# Side-chain choices for a minibinder against PptA

The starting design is a 76-residue minibinder that sets two helices and an acidic C-terminal tail against bacterial phenylpyruvate tautomerase PptA, of the 4-oxalocrotonate tautomerase family.

Target sequence: MAQVKIYGHKATLERNKIAISEIIHNAITQIFRIPKDKRFHRFFYLEDENFIYPSPRTDNYLIIEIHIMSGRLTTTKKDLIKRLFADFQTQLNISSVDVEIVILESPPENWGFRGLNGDDANLVYPINI

Starting binder: SQEELNQAMAKKLEAELAVLYGQFKALNVMKQYVENNPTKDSKALLAAIEAGKAVVDPKIDKARDLHLGYGGDAGD

In silico complex, binder last:
Amino acid sequence: MAQVKIYGHKATLERNKIAISEIIHNAITQIFRIPKDKRFHRFFYLEDENFIYPSPRTDNYLIIEIHIMSGRLTTTKKDLIKRLFADFQTQLNISSVDVEIVILESPPENWGFRGLNGDDANLVYPINI
Amino acid sequence: SQEELNQAMAKKLEAELAVLYGQFKALNVMKQYVENNPTKDSKALLAAIEAGKAVVDPKIDKARDLHLGYGGDAGD
Repeated sequence: MAQVKIYGHKATLERNKIAISEIIHNAITQIFRIPKDKRFHRFFYLEDENFIYPSPRTDNYLIIEIHIMSGRLTTTKKDLIKRLFADFQTQLNISSVDVEIVILESPPENWGFRGLNGDDANLVYPINI
Repeated sequence: SQEELNQAMAKKLEAELAVLYGQFKALNVMKQYVENNPTKDSKALLAAIEAGKAVVDPKIDKARDLHLGYGGDAGD
């Protein structure tokens, strides 16, 4: 499971919502091999007065928080981050200075879904890839 | 019954997926080693690793499609 939060200015997120979600989902499914139907994305629109950041960031500034179970290889997590920077640049012309990515890991027992503890879930896709 | 046959096929495909995911993971373990130990050959080795993933990826995709077709559920 990958639970994704996307933060940015309302105008930027509304204009680019579908493309942003596709970029993130394609990277997650291709690099983490999470099934294509497991898209969990939430968009948080920030008013200008509630979103404070230093130059040289612009009105295109995005923060992406990706919550996952722990256990994946370091190289796999770094590859996801590199892929996201590349795809935002090539597909949306959003430069790397305007994209900030944090991968937040928790052990399986800290997750709960479908009424189960996460370490009791029978996932058919790996979390250690 | 057809439902029992579908469940048996879904379980068989879960076992096949576990093998394929193991192959994909092994390639990522090799990739991590090459990236952590760069040499003049690193570019060629990474290309070979990606070629190996290109063999495994369509097998994973096919097995997942069949698994869903037999009513399999990957969970969350």

Helix 1 runs along the target's C-terminal loop, from V124 to I129, and reaches a target helix at T74, T75 and D79. Helix 2 offers D57 and D61 to target R33. The tail, D73 to D76, lies by target K38 and R114 and makes backbone hydrogen bonds there.

All structures and binding changes here are computed, not measured. Each round modifies the baseline, meaning the best design so far, and replacements always refer to the binder.

## The helical face and the tail

Round 1 tries F24M+Q32E+D57S+D61K, which is predicted to destabilize the complex. Binder M24 keeps the phenylalanine's contacts with target R33 and I129, but E32 loses the hydrogen bonds to the backbone of target T74 and T75. The salt bridges to target R33 give way to a hydrogen bond from binder S57, and the new lysine sits near the like charge of target K36. Poorer polar pairing is a plausible cause.

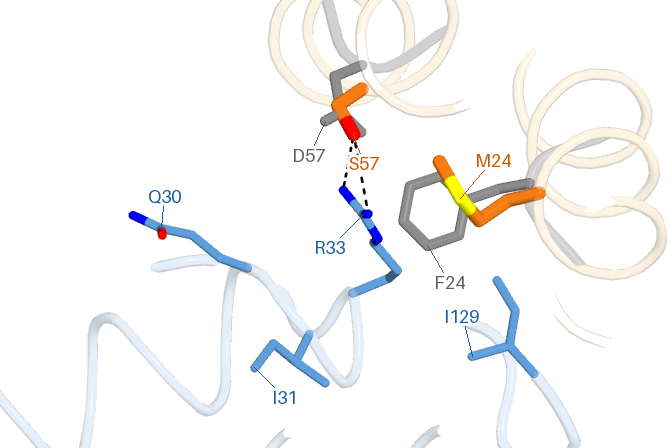
F24M and D57S near target R33 and I129, with old side chains in gray, new ones in orange and target residues in blue. These views use one predicted model apiece and draw its polar contacts as dashes; the text follows the consensus of the predictions, so the two can differ.

In round 2, with E14W+F24W+Q32W+G75Y, predicted affinity falls sharply. The original residues meet target V124, R33, I129, T74, T75 and K38, whereas the variant cannot be placed reliably. So much aromatic bulk may not fit, though no single replacement can be blamed.

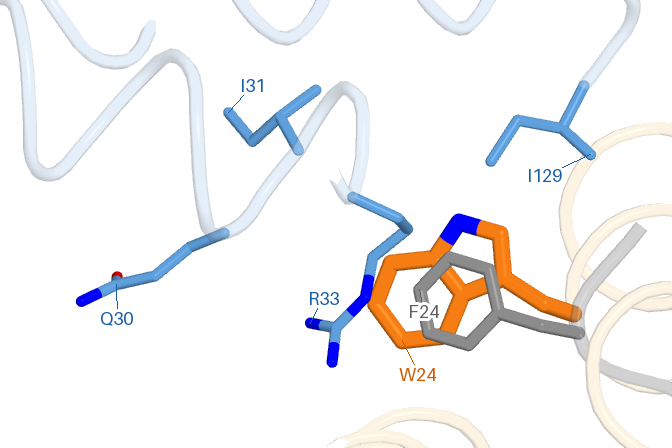
F24W beside target Q30, I31, R33 and I129.

Round 3 is A10V, and the computed call is better. Neither side chain at this helix 1 position has a lasting contact with the target. The gains appear in the tail, where D73 forms a salt bridge with target R114 and D76 settles against target F40. The effect seems indirect, and the contacts do not show how it arises. A10V joins the baseline.

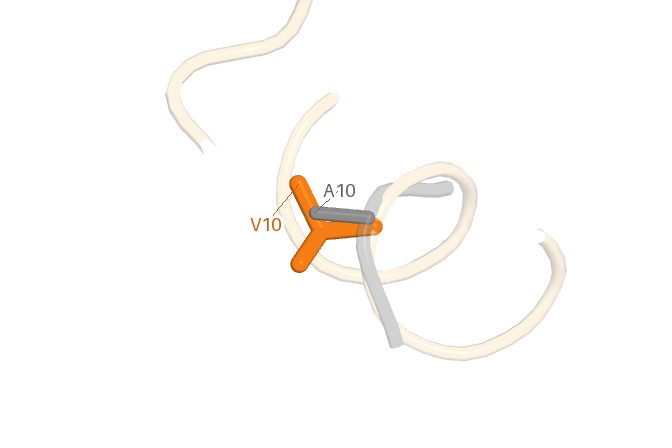
A10V, with no target residue near enough to draw.

Per the model, round 4's Q32E+E35S+D73Y+D76K probably lowers affinity a great deal. In helix 1, the hydrogen bonds to target T75 go. The tail gives up its salt bridges to target K38 and R114, along with backbone bonds to target M1, V124 and Y125. Stripping acids from a tail that faces basic residues is the likeliest problem.

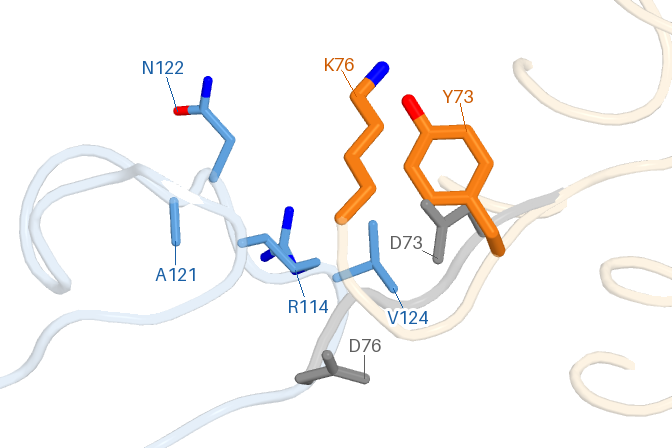
D76K and D73Y near target R114 and V124, with the old binder overlaid on the new pose.

Round 5 brings N28L+G75V, and the modelled complex is strongly destabilized. In the baseline, binder N28 hydrogen-bonds to target T76 and the G75 backbone to target K38; the variant has no dependable placement. Leucine cannot make that side-chain bond, and valine may restrict a tail shape that glycine allows.

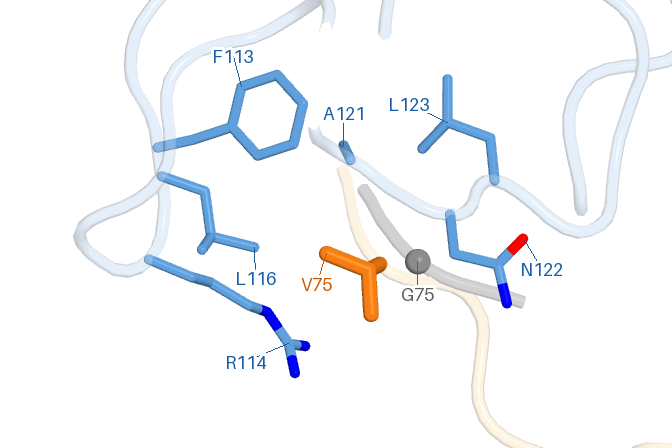
G75V among target F113, R114, L116 and L123.

## Around target R33 and the T75 helix

When round 6 makes Y21F, predicted affinity is roughly preserved, and the baseline keeps tyrosine. The helix 1 ring still rests on target Y125 and P126 but leaves R33, whose backbone gains a hydrogen bond from binder R64, with the positive charges now close. The ring appears to matter more than its hydroxyl.

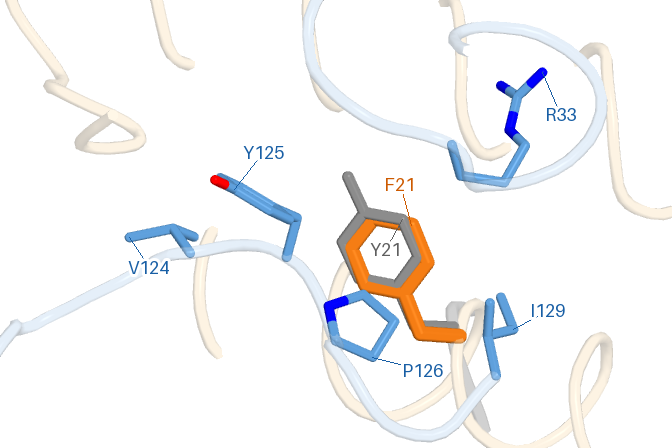
Y21F with target R33, Y125, P126 and I129.

For round 7, L17V+D61E, the prediction is far worse. Binder L17 only grazes target V124, while D61 forms a salt bridge with target R33. Glutamate retains the charge, so its extra length could be at fault, but valine is also a poorer helix former than leucine. The variant's position is too uncertain to settle the matter.

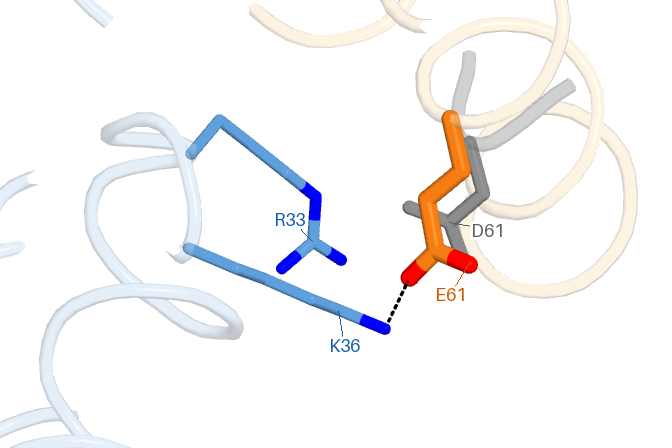
D61E next to target R33 and K36.

Round 8, K31I+E35R+D61L+D73E, probably cuts affinity severely, according to the model. Isoleucine and leucine cannot replace the salt bridges from binder K31 to target D79 and from D61 to target R33. The other replacements alter the partners of target T75 and R114. No trustworthy arrangement emerges, so lost charge pairing remains an inference.

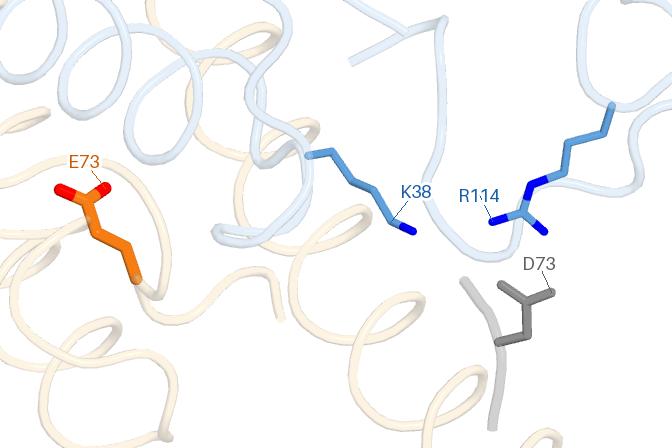
D73E by target K38 and R114, with the variant overlaid on the earlier design's pose.

Round 9 tests Q32D alone, and the computed outcome is a less stable complex. Aspartate still touches target T75 but loses the hydrogen bonds to the T74 and T75 backbone. Being a carbon shorter than glutamine, it probably cannot reach.

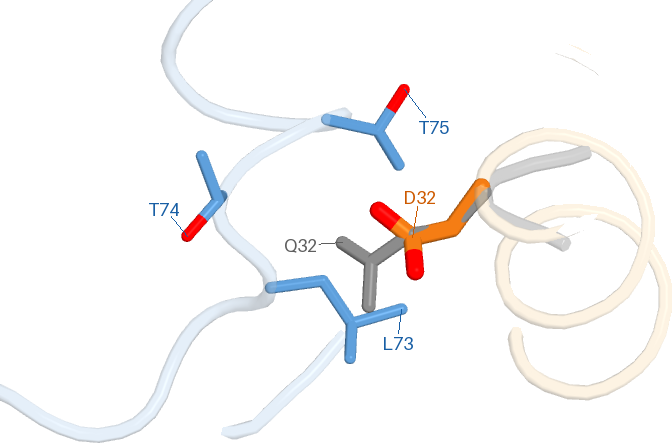
Q32D facing target L73, T74 and T75.

## Helix 2 and the target loop around P35

With R64M+L68E in round 10, predicted affinity climbs. Methionine lies against target P35 as arginine did, and binder A74 gains contact with target V124. Binder E68 approaches target D37, a like charge, where leucine had no regular partner, which hardly explains a gain. Less positive charge near target R33 and K36 may help, but the replacements are not separated. Both are carried forward.

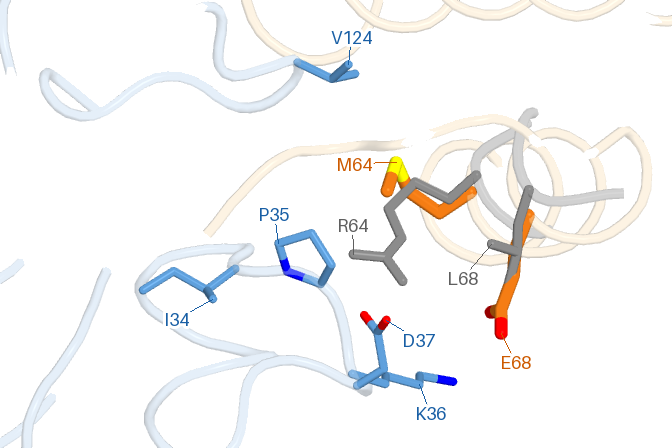
R64M and L68E along target I34, P35, K36 and D37.

Round 11 combines Q7E+E35N+S42A+M64Q, and the model's call is better. Binder Q64 trades contact with target P35 for a hydrogen bond to the R33 backbone. Binder N35 gives up a hydrogen bond to target T75 but removes a negative charge near D79, while binder K31 now leans on target T75. Positions 7 and 42 have no persistent target contact.

The new backbone bond and reduced repulsion may outweigh the losses, which include the salt bridge from binder D57 to target R33. All four replacements enter the baseline.

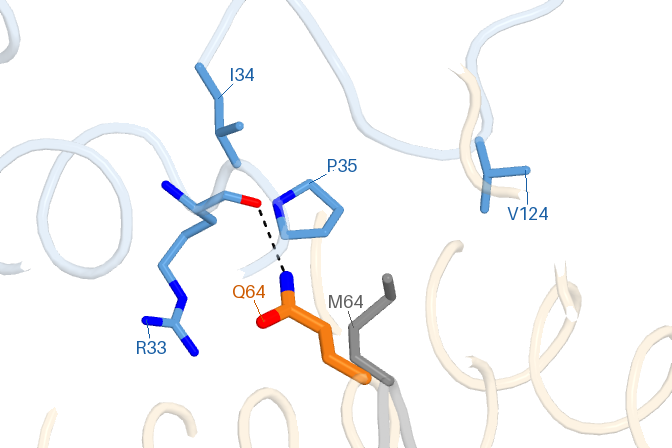
M64Q beside target R33, I34, P35 and V124.

## The target's C-terminal loop and basic patches

Round 12's F24V+K53E+D57E+A74P is expected to lower affinity. The smaller binder V24 keeps target I129 but loses R33, and E53 drops a faint contact with target D79. Binder E57 makes a salt bridge to target R33, and P74 adds packing against target K38 and V124, yet neighboring G75 loses its hydrogen bond to K38 of the target. The added contacts apparently fail to cover the losses.

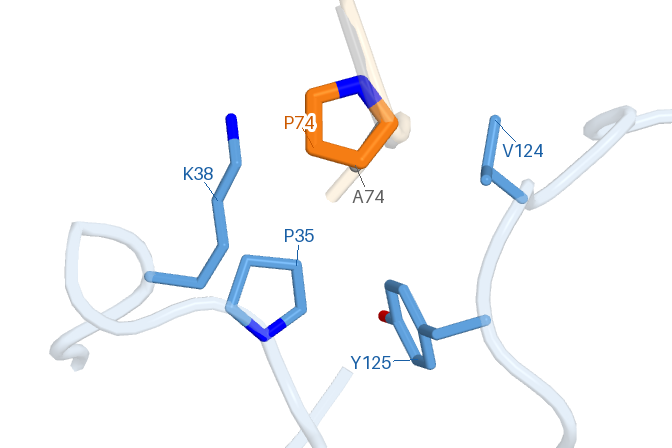
A74P amid target P35, K38, V124 and Y125.

Round 13, K25H+N28H, greatly destabilizes the predicted complex. Binder H25 holds on to target N128 and I129 and adds a bond to the N128 backbone. Binder H28, however, only brushes target T76, where asparagine made a hydrogen bond, and Y21 loses contact with target R33. Together with round 5, this suggests that N28 matters, although neither round isolates it.

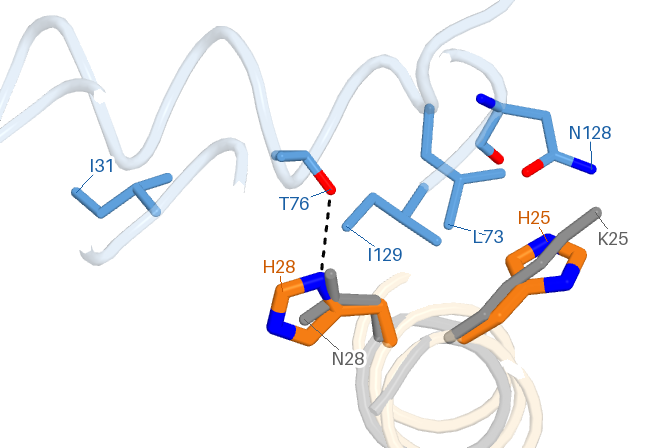
K25H and N28H near target L73, T76, N128 and I129.

Where Q32H+D76M is made, in round 14, modelled affinity slips. Histidine keeps a hydrogen bond to target T75 but loses those to the T74 and T75 backbone. Methionine preserves the tail's packing and backbone bonds without the salt bridges to target K38 and R114. Filling the same space seems insufficient when polar contacts go.

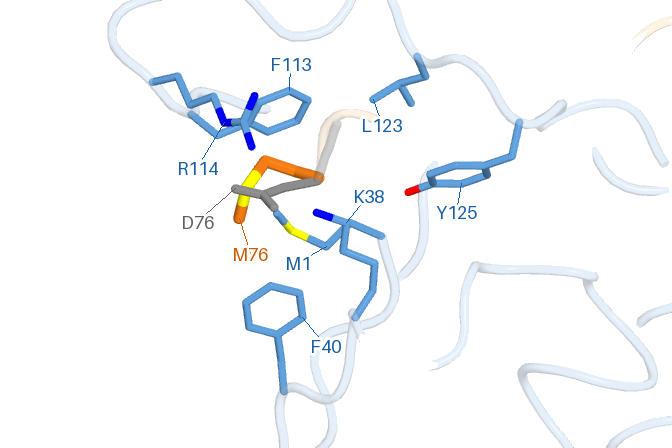
D76M surrounded by target M1, K38, F40, F113 and R114.

Round 15 is D61N+G75E, with a computed verdict of worse. The salt bridge to target R33 becomes a hydrogen bond. Binder E75 scarcely reaches target R114, and the tail rearranges: D73 takes over the backbone bond to target K38 but loses its salt bridge, and A74 loses its bond to target V124. A side chain at position 75 may disturb the tail even when its charge looks suitable.

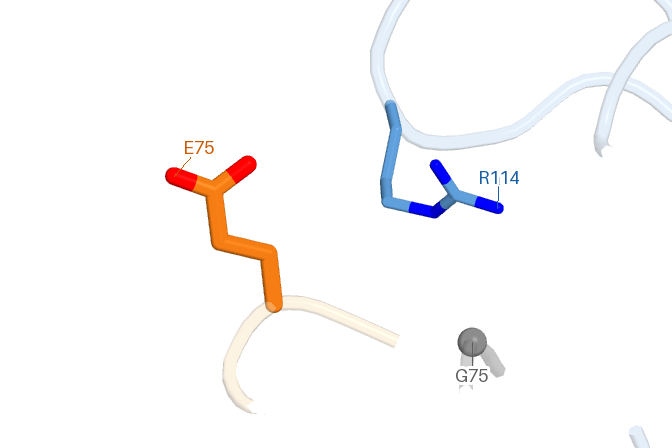
G75E and target R114, with the old binder superimposed on the new pose.

Per the model, E14S+D57S in round 16 probably leaves affinity about the same, so the baseline stands. Serine at 14 loosens contact with target V124, which binder A74 now rests against. Binder D57 is already marginal at target R33, as is its replacement. Neither acid seems essential in this background.

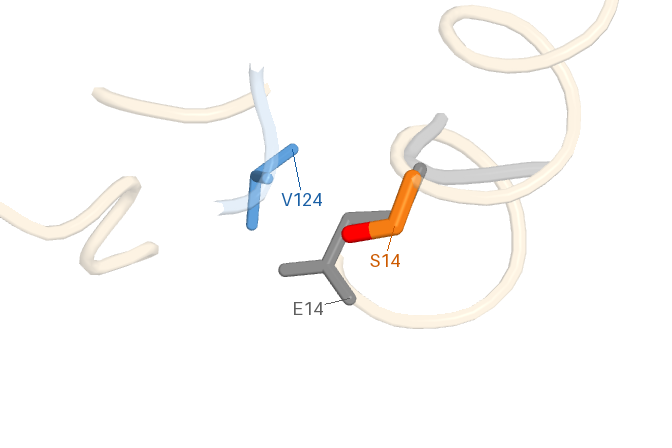
E14S next to target V124.

The predicted outcome of round 17, K25Y+I60R+D61Q+Q64V, is a much less stable complex. Tyrosine adds contact with target L73, but helix 2 loses its salt bridge and backbone hydrogen bond to target R33 and places a positive R60 beside it. The links from binder N28 to target T76 and from binder D65 to target K36 also vanish. Disruption of this polar network is the likely cost.

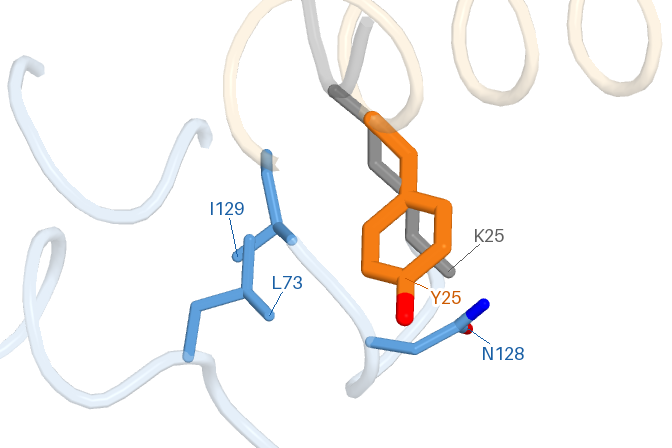
K25Y against target L73, N128 and I129.

With D73M alone in round 18, computed affinity drops steeply. Methionine forfeits the salt bridge to target R114 and only skims V124, while binder D76 loses contact with target F40. This is the clearest sign that D73 helps seat the tail, and it agrees with rounds 4 and 8.

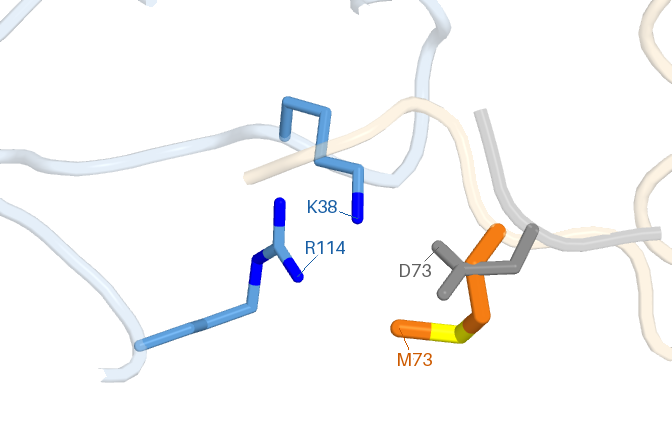
D73M near target K38 and R114.

Round 19 pairs Q32E+A74S, and the predicted call is no real difference, so neither is kept. Glutamate retains the hydrogen bonds to target T75 and the packing at L73, though not the bond to T74. Serine loses contact with target P35 but keeps the backbone bond to V124. Set against Q32D, this suggests that reach matters more than neutrality at position 32, and that Q32E need not be the culprit in rounds 1 and 4.

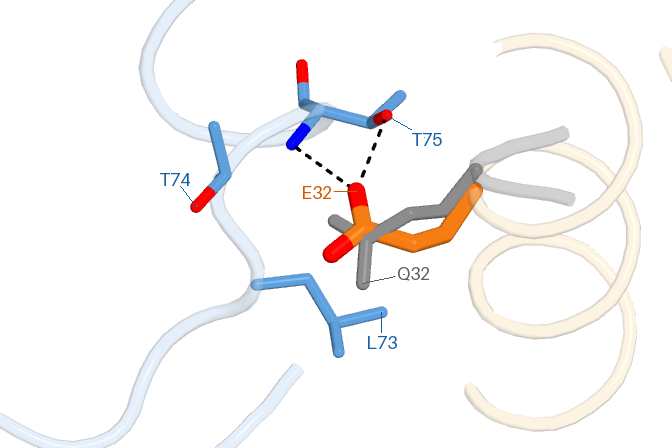
Q32E alongside target L73, T74 and T75.

## The whole interface

The best design comes from round 11 and is predicted to bind far better than the start. It carries Q7E+A10V+E35N+S42A+R64Q+L68E.

Final binder: SQEELNEAMVKKLEAELAVLYGQFKALNVMKQYVNNNPTKDAKALLAAIEAGKAVVDPKIDKAQDLHEGYGGDAGD

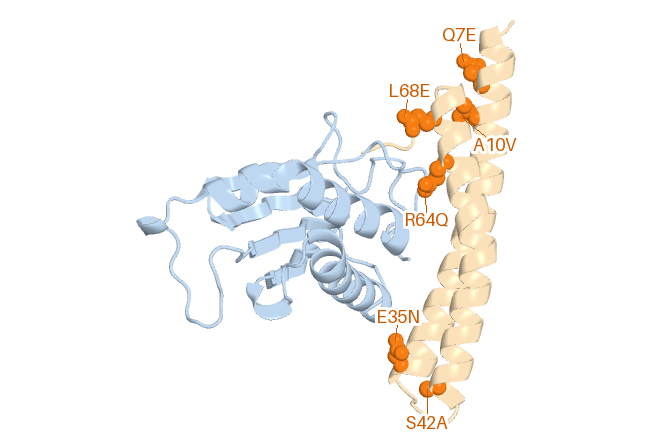
The final complex, with the target in pale blue, the binder in pale orange and side chains that differ from the start as orange spheres.

The predictions favor an acidic tail, with aspartates at binder positions 73 and 76 facing target R114 and K38, glycine at 75, and the backbone of 74 bonded to target V124. The evidence is firmest for D73, since the others change only in combinations.

On helix 2, they favor aspartate at 61 for target R33; every variant replacing it fares worse, even with glutamate, though always alongside other replacements. The best design also has I60 and Q64 at target R33, and D65 paired with target K36.

On helix 1, they favor aromatic rings at 21 and 24 against the target's C-terminal loop, asparagine at 28 for target T76, lysine at 31 for target D79, and a glutamine-length hydrogen-bonding side chain at 32. Valine at 10 helps without a direct contact, while binder positions 14, 57 and 74 appear to tolerate serine.

The changes to avoid, on these predictions, are removing the tail's acids, adding a side chain at 75, shortening 32, placing positive charge beside target R33 and K36, and loading several interface positions with bulky aromatics at once.